Editing a nanobody against an ArnR1-like winged helix-turn-helix protein

The target is an ArnR1-like winged helix-turn-helix domain-containing protein from Candidatus Woesearchaeota archaeon CG_4_10_14_0_8_um_filter_47_5.

Target sequence, possibly one domain of the protein: MVQKRKFTEIRELLLFSLARGQQTINSLSKSAGVNWKTTENHLIHLIGMGWVREVLHIPYVRIYELTDMGQEKVRKLQQRQPHISVDVDKLGIPNPNGA

Starting nanobody, numbered sequentially along the chain: QVQLVESGGALVQPGGSLRLSCAASGFTVSSHPMRWYRQAPGKEREWVAGMLPKGGLTSYEDSVKGRFTISRDDARNTVYLQMNSLKPEDTAVYYCNVDIKGNYWGQGTQVTVSS

A model of the two together, with the target as the first chain:
């Protein structure tokens, strides 16, 4: 069963989308190609891991961003996935040496 | 000032149990996601468990699911990690973590699982 790898791939797409800045849950859903409920469930997991935080939660608007640990994870993922055809050039991935 | 102090680490035999504590000050543990990480010698720090403030939702790394339980005591402002069925692979320094406009870590507590 490859279902576990699919969840990992979805979470990676969400992380790459968040690398360009704060995103709404709707924008994340579109970027990862999954429905709103699936997006919410993955965000709960990513927040639990400490890679994502919720910036805003009001009616009809939920906004998320990467934490410092999330930015580090994205940097490592970009180094490991040179063959992925995701538009990572637009993701604004932080400079790892930019203290 | 945010501070996290872990305690409860010990030497235990395989199959044993241990409860770690993370005493927090400078913030309320019920208001922020709280996490446990661990780091074995020569390895990167890895996430173990997390607890969200709303609804007390928890999440776990696959290798600890069913064996470890994160919980909190709001009156004591303390987070716990109950570790059951301990394995030698669980040997590590365990860290408590919170993100309040940046990451804060405790000093860690050593857990050693060995015969």
């Amino acid at each position: 069963m490859v279902q576990k790898r699919k969840f990992t791939e979805i979470r990676e797409l969400l992380l790459f989308s968040l690398a360009r800045g704060q995103q709404t849950i709707n924008s994340l859903s579109k970027s990862a190609g999954v429905n709103w409920k699936t997006t919410e469930n993955h965000l709960i997991h990513l927040i639990g891991m400490g890679w994502v935080r919720e910036v805003l939660h009001i009616p009809y608007v939920r906004i998320y961003e990467l934490t410092d640990m999330g930015q580090e994870k994205v940097r490592k993922l970009q180094q490991r996935q040179p063959h992925i055809s995701v538009d990572v050039d637009k993701l604004g991935i932080p400079n790892p040496n930019g203290a | 000032q945010v501070q996290l102090v872990e305690s409860g680490g010990a030497l235990v035999q395989p199959g044993g149990s241990l409860r770690l504590s993370c005493a927090a000050s400078g913030f309320t543990v019920s208001s922020h996601p709280m996490r446990w990480y661990r780091q074995a010698p020569g390895k990167e720090r890895e996430w173990v468990a997390g607890m969200l403030p709303k609804g007390g939702l928890t999440s776990y790394e696959d290798s600890v699911k069913g064996r470890f339980t994160i919980s909190r005591d709001d009156a004591r402002n303390t987070v716990y990690l109950q570790m059951n069925s301990l394995k030698p692979e669980d040997t590590a320094v365990y860290y408590c973590n919170v993100d309040i406009k940046g990451n804060y870590w405790g000093q860690g507590t050593q857990v050693t699982v060995s015969s």

All structures and binding outcomes here are computed predictions, not measurements.

1. Q: With the starting design as the baseline, what follows from two CDR2 edits, L to I at position 52 and S to F at position 59? A: The candidate is a poorer predicted binder, and the model cannot place it reliably. In the baseline, L52 rests against the target's helical I44 and I47, while S59 grazes the target's H45 and G48. Isoleucine branches closer to the backbone and phenylalanine adds bulk, so either could spoil the fit.

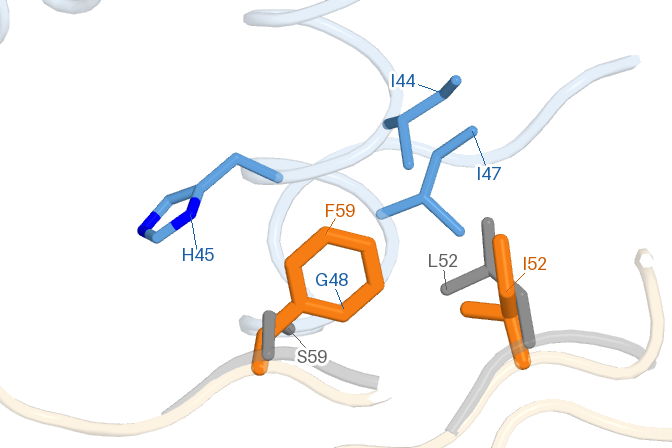
L to I at position 52 and S to F at position 59 near target I44, H45, I47 and G48, with old side chains gray, new ones orange and target residues blue. In every panel, a dashed line is a polar contact in that particular model; the text follows the consensus of the predictions, so the two can differ.

2. Q: How does R to K at position 35 in CDR1 fare together with G to I at position 102 in CDR3? A: This candidate is less likely to bind, by the model, and its placement is uncertain. The binder's R35 hydrogen-bonds to the backbone of target I47 and G48 and lies against target G48 and G50. Lysine keeps the charge but lacks arginine's broad, flat set of hydrogen-bond donors. The binder's G102 has no steady contact, though replacing it could alter the loop.

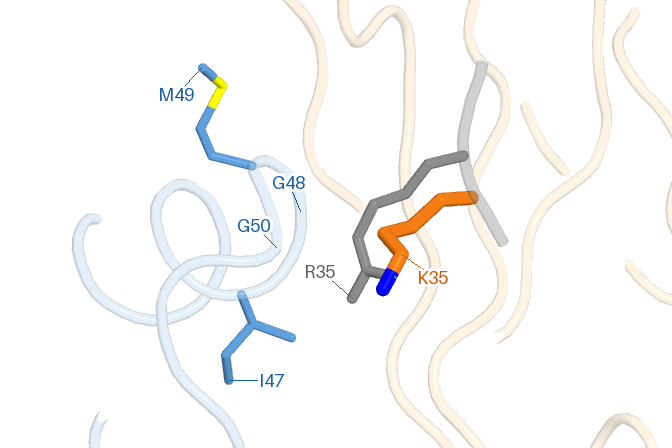
R to K at position 35, with target I47, G48, M49 and G50.

3. Q: What comes of L to F at position 57 in CDR2 plus D to L at position 99 in CDR3? A: The result is a poorer predicted binder with no dependable pose. The binder's L57 touches target I44, and its D99 forms a salt bridge with R53 on a target strand. Leucine cannot make that bridge, a plausible cost, although the new ring at 57 may also matter.

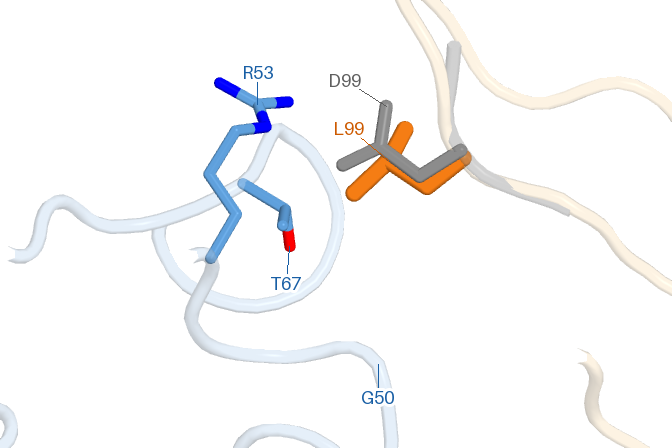
D to L at position 99, laid onto the baseline's pose, with target G50, R53 and T67.

4. Q: What does L to K at position 57 do alone? A: It gives a better predicted binder and becomes the baseline. K57 leans on target I44 just as leucine did, so the contacts do not explain the gain. Lysine's hydrocarbon stem may preserve the packing while its charged tip suits the surroundings better.

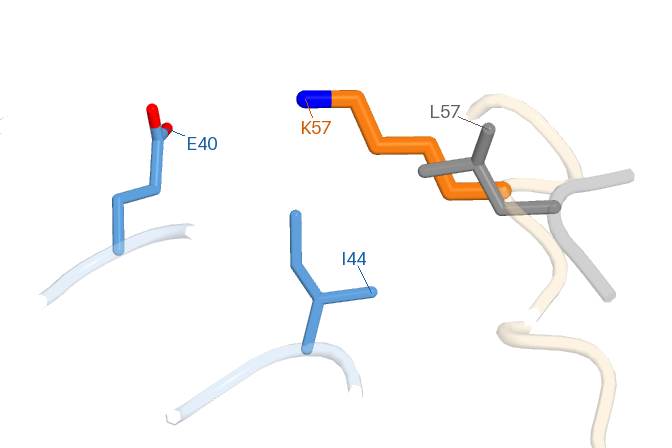
L to K at position 57, with target E40 and I44.

5. Q: How do L to V at position 52 and S to Y at position 59 compare with the K57 baseline? A: The candidate is far less likely to bind, by the model, which finds no convincing placement. Valine may be too short to cover target I44 and I47 as L52 does. Tyrosine may be too large for the spot where S59 now meets target H45. The two effects cannot be separated.

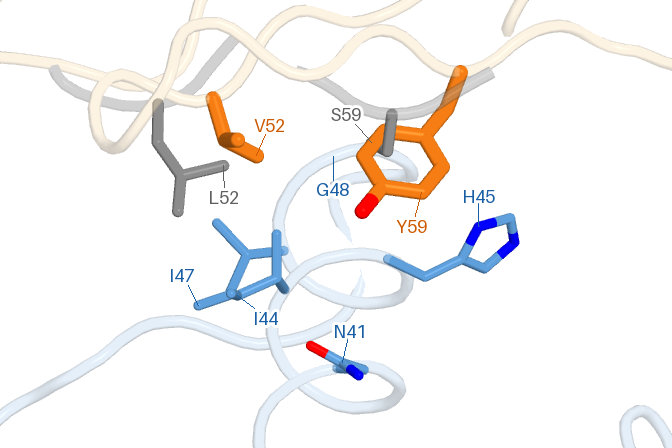
L to V at position 52 and S to Y at position 59, with target I44, H45, I47 and G48.

6. Q: What happens with L to Y at position 52 and K to F at position 57? A: The pair makes a much poorer predicted binder, without a trustworthy pose. Both baseline side chains touch target I44, and L52 also reaches target I47. Two rigid rings may crowd a patch that flexible chains fit comfortably.

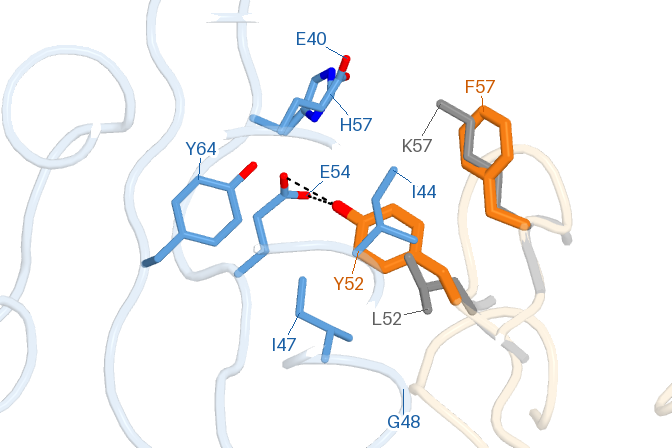
L to Y at position 52 and K to F at position 57, with target residues including E40, I44, I47 and E54.

7. Q: And L to F at position 52 with K to N at position 57? A: By the model, this candidate is far less likely to bind, and its position is unresolved. Phenylalanine keeps 52 hydrophobic but changes the shape presented to target I44 and I47. Asparagine lacks both lysine's charge and the long stem available to cover I44. Either edit could be responsible.

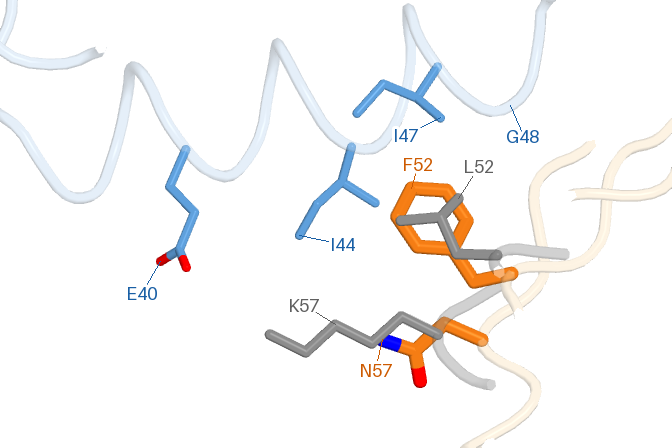
L to F at position 52 and K to N at position 57, with target E40, I44, I47 and G48.

8. Q: What is the effect of S to D at position 59 alone? A: The candidate is a much poorer predicted binder, with no reliable placement. S59 sits against target H45, and this single edit shows that the position is sensitive. Aspartate is larger and charged, and may be costly to accommodate so near the helix.

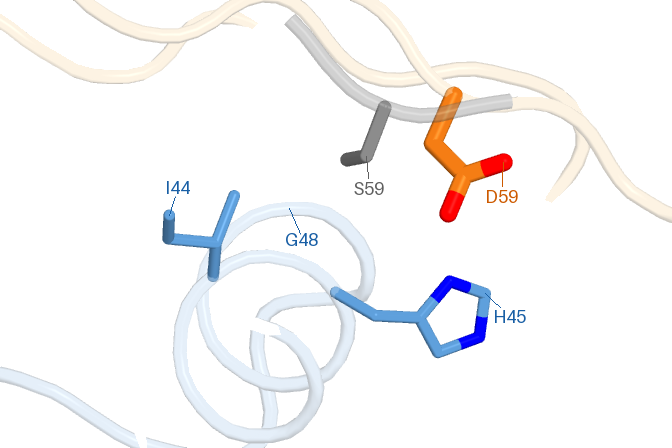
S to D at position 59, with target I44, H45 and G48.

9. Q: Where do R to G at position 35 and K to F at position 57 lead? A: They yield a far poorer predicted binder that the model cannot dock with confidence. Glycine removes the side chain that hydrogen-bonds to the backbone of target I47 and G48 and covers target G48, M49 and G50. That loss is a likely cause, but K57, on target I44, is replaced too.

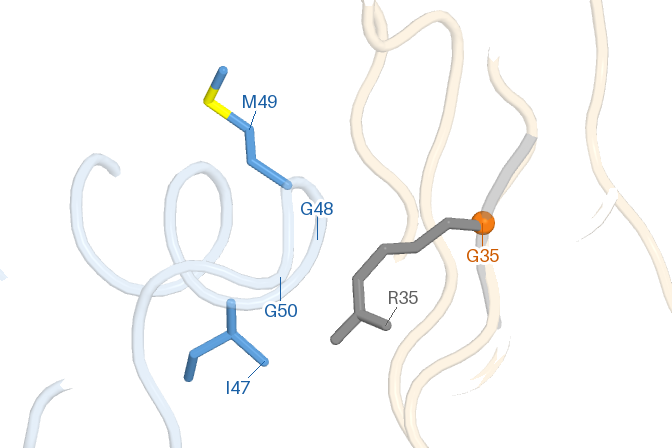
R to G at position 35, laid onto the baseline's pose, with target I47, G48, M49 and G50.

10. Q: How does the design respond to R to Y at position 35 and S to T at position 59? A: It is much less likely to bind, by the model, and no clear pose emerges. Tyrosine's single hydroxyl is unlikely to reproduce arginine's bonds to the backbone of target I47 and G48. Threonine adds only a methyl group where S59 meets target H45, but its effect is not isolated.

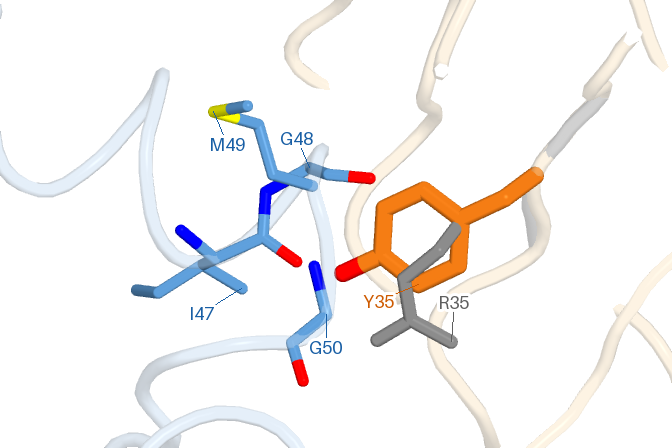
R to Y at position 35, laid onto the baseline's pose, with target I47, G48, M49 and G50.

11. Q: What results from P to T at position 33 in CDR1 and N to F at position 103 in CDR3? A: The candidate is more likely to bind, by the model, and both edits enter the baseline. T33 keeps proline's contact with target I47. Where N103 touched only target M69, F103 spreads across target G50, T67 and M69, although the binder's R35 loses touch with target M49. Broader nonpolar packing is a reasonable explanation, but T33 may share the credit.

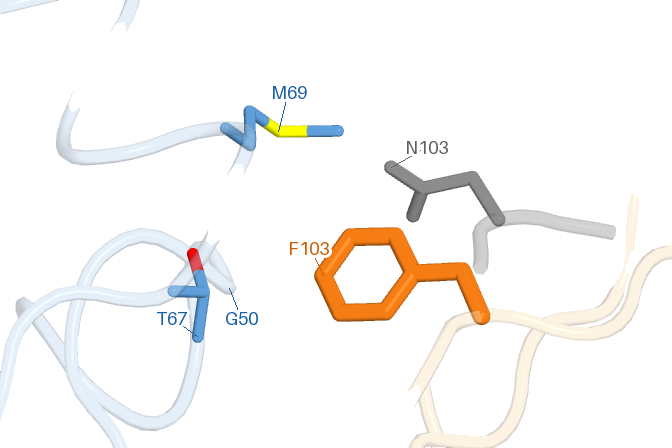
N to F at position 103, with target G50, T67 and M69.

12. Q: On this baseline, what does R to N at position 35 do? A: It makes a far poorer predicted binder whose placement is uncertain. Asparagine can donate hydrogen bonds, but it is neutral and probably too short to reach the backbone of target I47 and G48. This lone edit supports the inference that R35 anchors the interface.

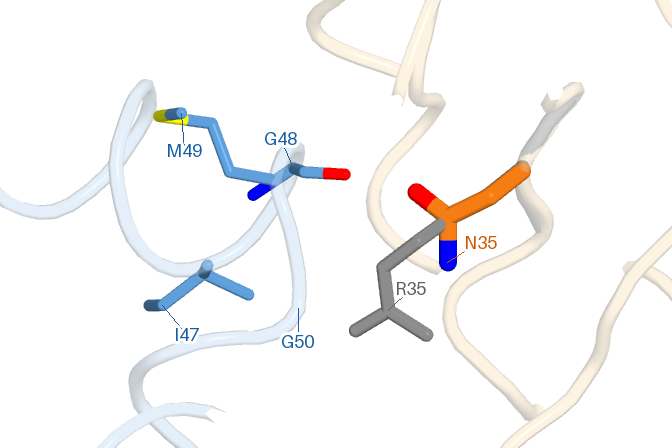
R to N at position 35, laid onto the baseline's pose, with target I47, G48, M49 and G50.

13. Q: What about G to N at position 50 and S to R at position 59, both in CDR2? A: The model finds this candidate far less likely to bind and cannot settle on a pose. The binder's G50 just brushes target G48, and S59 now lightly touches target I44, H45 and G48. Such faint contacts may reflect small residues leaving room for the helix, room that either edit could take away.

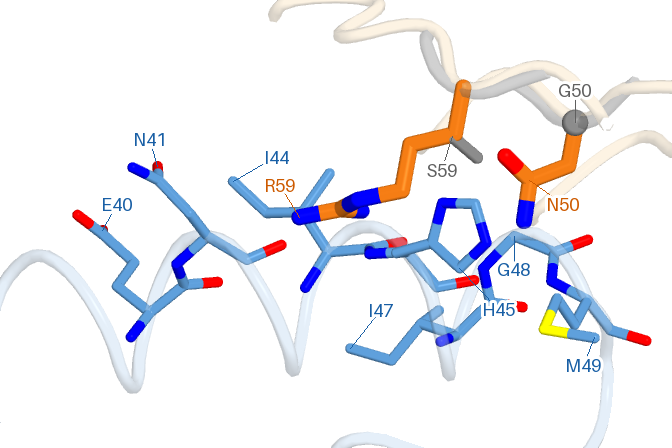
G to N at position 50 and S to R at position 59, laid onto the baseline's pose, with target residues including I44, H45 and G48.

14. Q: How do T to Y at position 33 and F to H at position 103 turn out? A: The candidate is a much poorer predicted binder, lacking a dependable pose. Tyrosine is far bulkier than the threonine that meets target I47. Histidine keeps a ring at 103 but is more polar, which may suit the surface of target G50, T67 and M69 less well. Neither edit is tested alone.

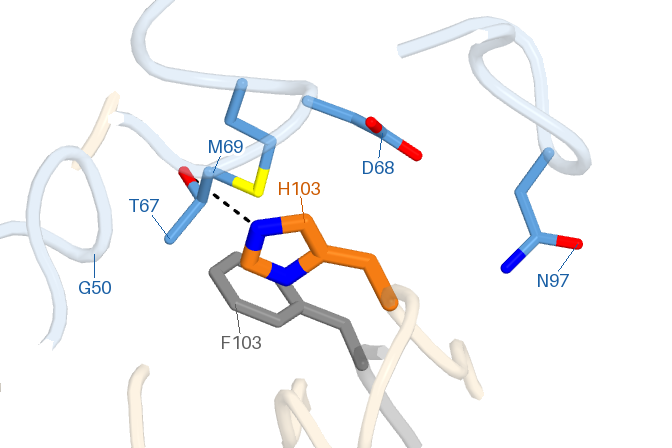
F to H at position 103, with target residues including G50, T67 and M69.

15. Q: What follows from S to H at position 59 alone? A: Binding is far less likely, by the model, and the candidate has no credible placement. Histidine puts a ring where serine skims target I44, H45 and G48. Since aspartate also fares badly here, limited room seems a better explanation than negative charge alone.

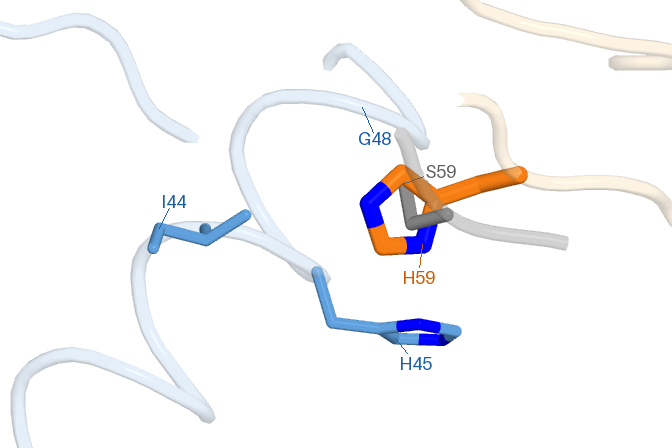
S to H at position 59, with target I44, H45 and G48.

16. Q: What do H to Y at position 32 in CDR1 and D to E at position 99 in CDR3 bring? A: They give a better predicted binder, which becomes the baseline. E99 keeps the salt bridge to target R53 and also rests against target T67, plausibly through its extra methylene. Position 32 has no steady contact before or after, though an indirect contribution is possible. The gain comes despite the loss of a salt bridge between the binder's framework E44 and target K76.

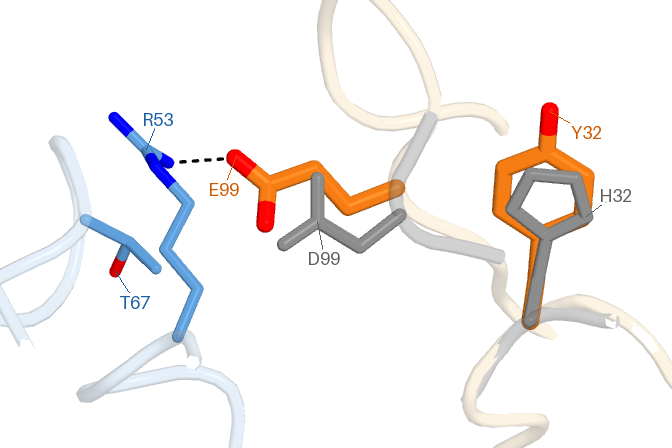
H to Y at position 32 and D to E at position 99, with target R53 and T67.

17. Q: How does K to Q at position 54 in CDR2 fare with S to I at position 59? A: The candidate is a poorer predicted binder. The binder's K54 forms a salt bridge with target E54, whereas neutral glutamine makes no steady contact. I59 sits against target I44 and G48 in place of serine's contact with H45, so a larger residue can fit here in some form. The lost bridge, the shifted packing or both may account for the decline.

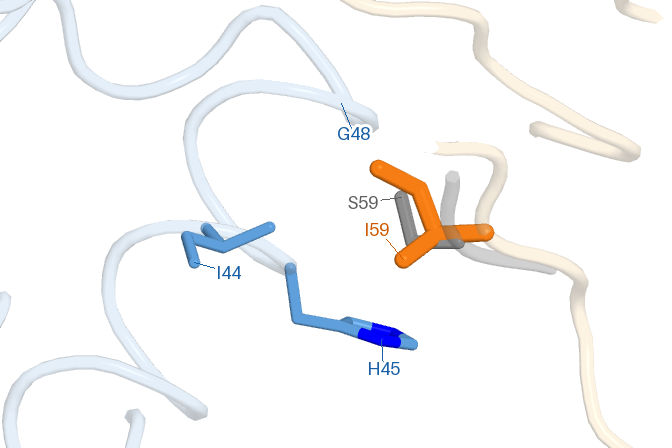
S to I at position 59, with target I44, H45 and G48.

18. Q: What is the outcome of R to I at position 35 with S to V at position 59? A: This candidate is much less likely to bind, by the model, and cannot be placed reliably. Isoleucine's side chain cannot hydrogen-bond to the backbone of target I47 and G48, and valine removes serine's hydroxyl beside target H45. Losing arginine could be enough, given candidate 12, but valine may add to the cost.

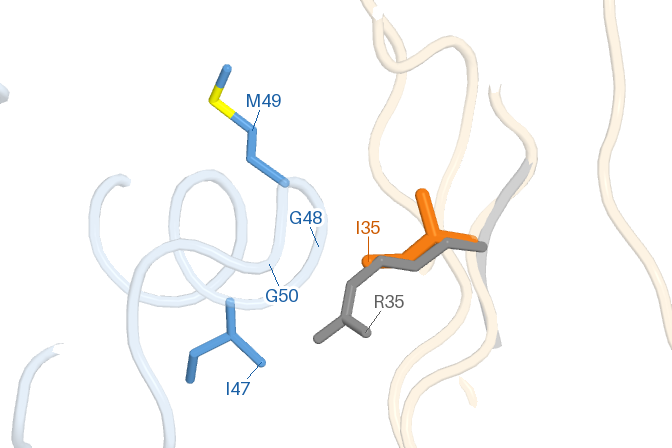
R to I at position 35, laid onto the baseline's pose, with target I47, G48, M49 and G50.

The best design overall is candidate 16, a far better predicted binder than the start, with a moderately confident modelled interface. It carries H to Y at position 32, P to T at position 33, L to K at position 57, D to E at position 99 and N to F at position 103.

Final sequence: QVQLVESGGALVQPGGSLRLSCAASGFTVSSYTMRWYRQAPGKEREWVAGMLPKGGKTSYEDSVKGRFTISRDDARNTVYLQMNSLKPEDTAVYYCNVEIKGFYWGQGTQVTVSS

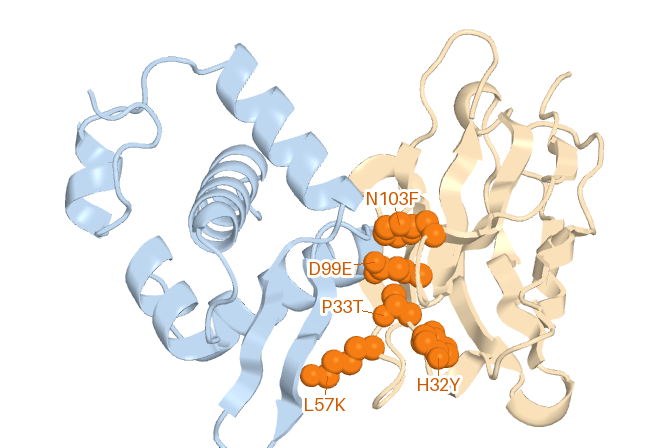
The whole final complex, with the target pale blue, the binder pale orange and side chains that differ from the start as orange spheres.

The predictions favor a binder that grips the target's helix from I44 to M49 through both backbone and side chains. Arginine at binder position 35 supplies hydrogen bonds to the backbone of I47 and G48. The binder's framework W47 and Y37, never edited, bond to the backbone of G48 and M49 respectively. Binder T33, L52 and K57 cover the target's I44 and I47 without aromatic bulk, while small residues, the binder's G50 and S59, appear to leave the helix room.

Around this core, the predictions favor phenylalanine at 103 over target G50, T67 and M69, and complementary charges: binder E99 with target R53, binder K54 with target E54, and binder D62 with target K4. They argue against replacing R35 or enlarging S59, the two warnings backed by single edits. More tentatively, since the evidence comes from paired edits, they disfavor reshaping L52, enlarging the binder's G50, placing rings at 33 or 57, making 103 more polar, and removing the charges at 54 and 99.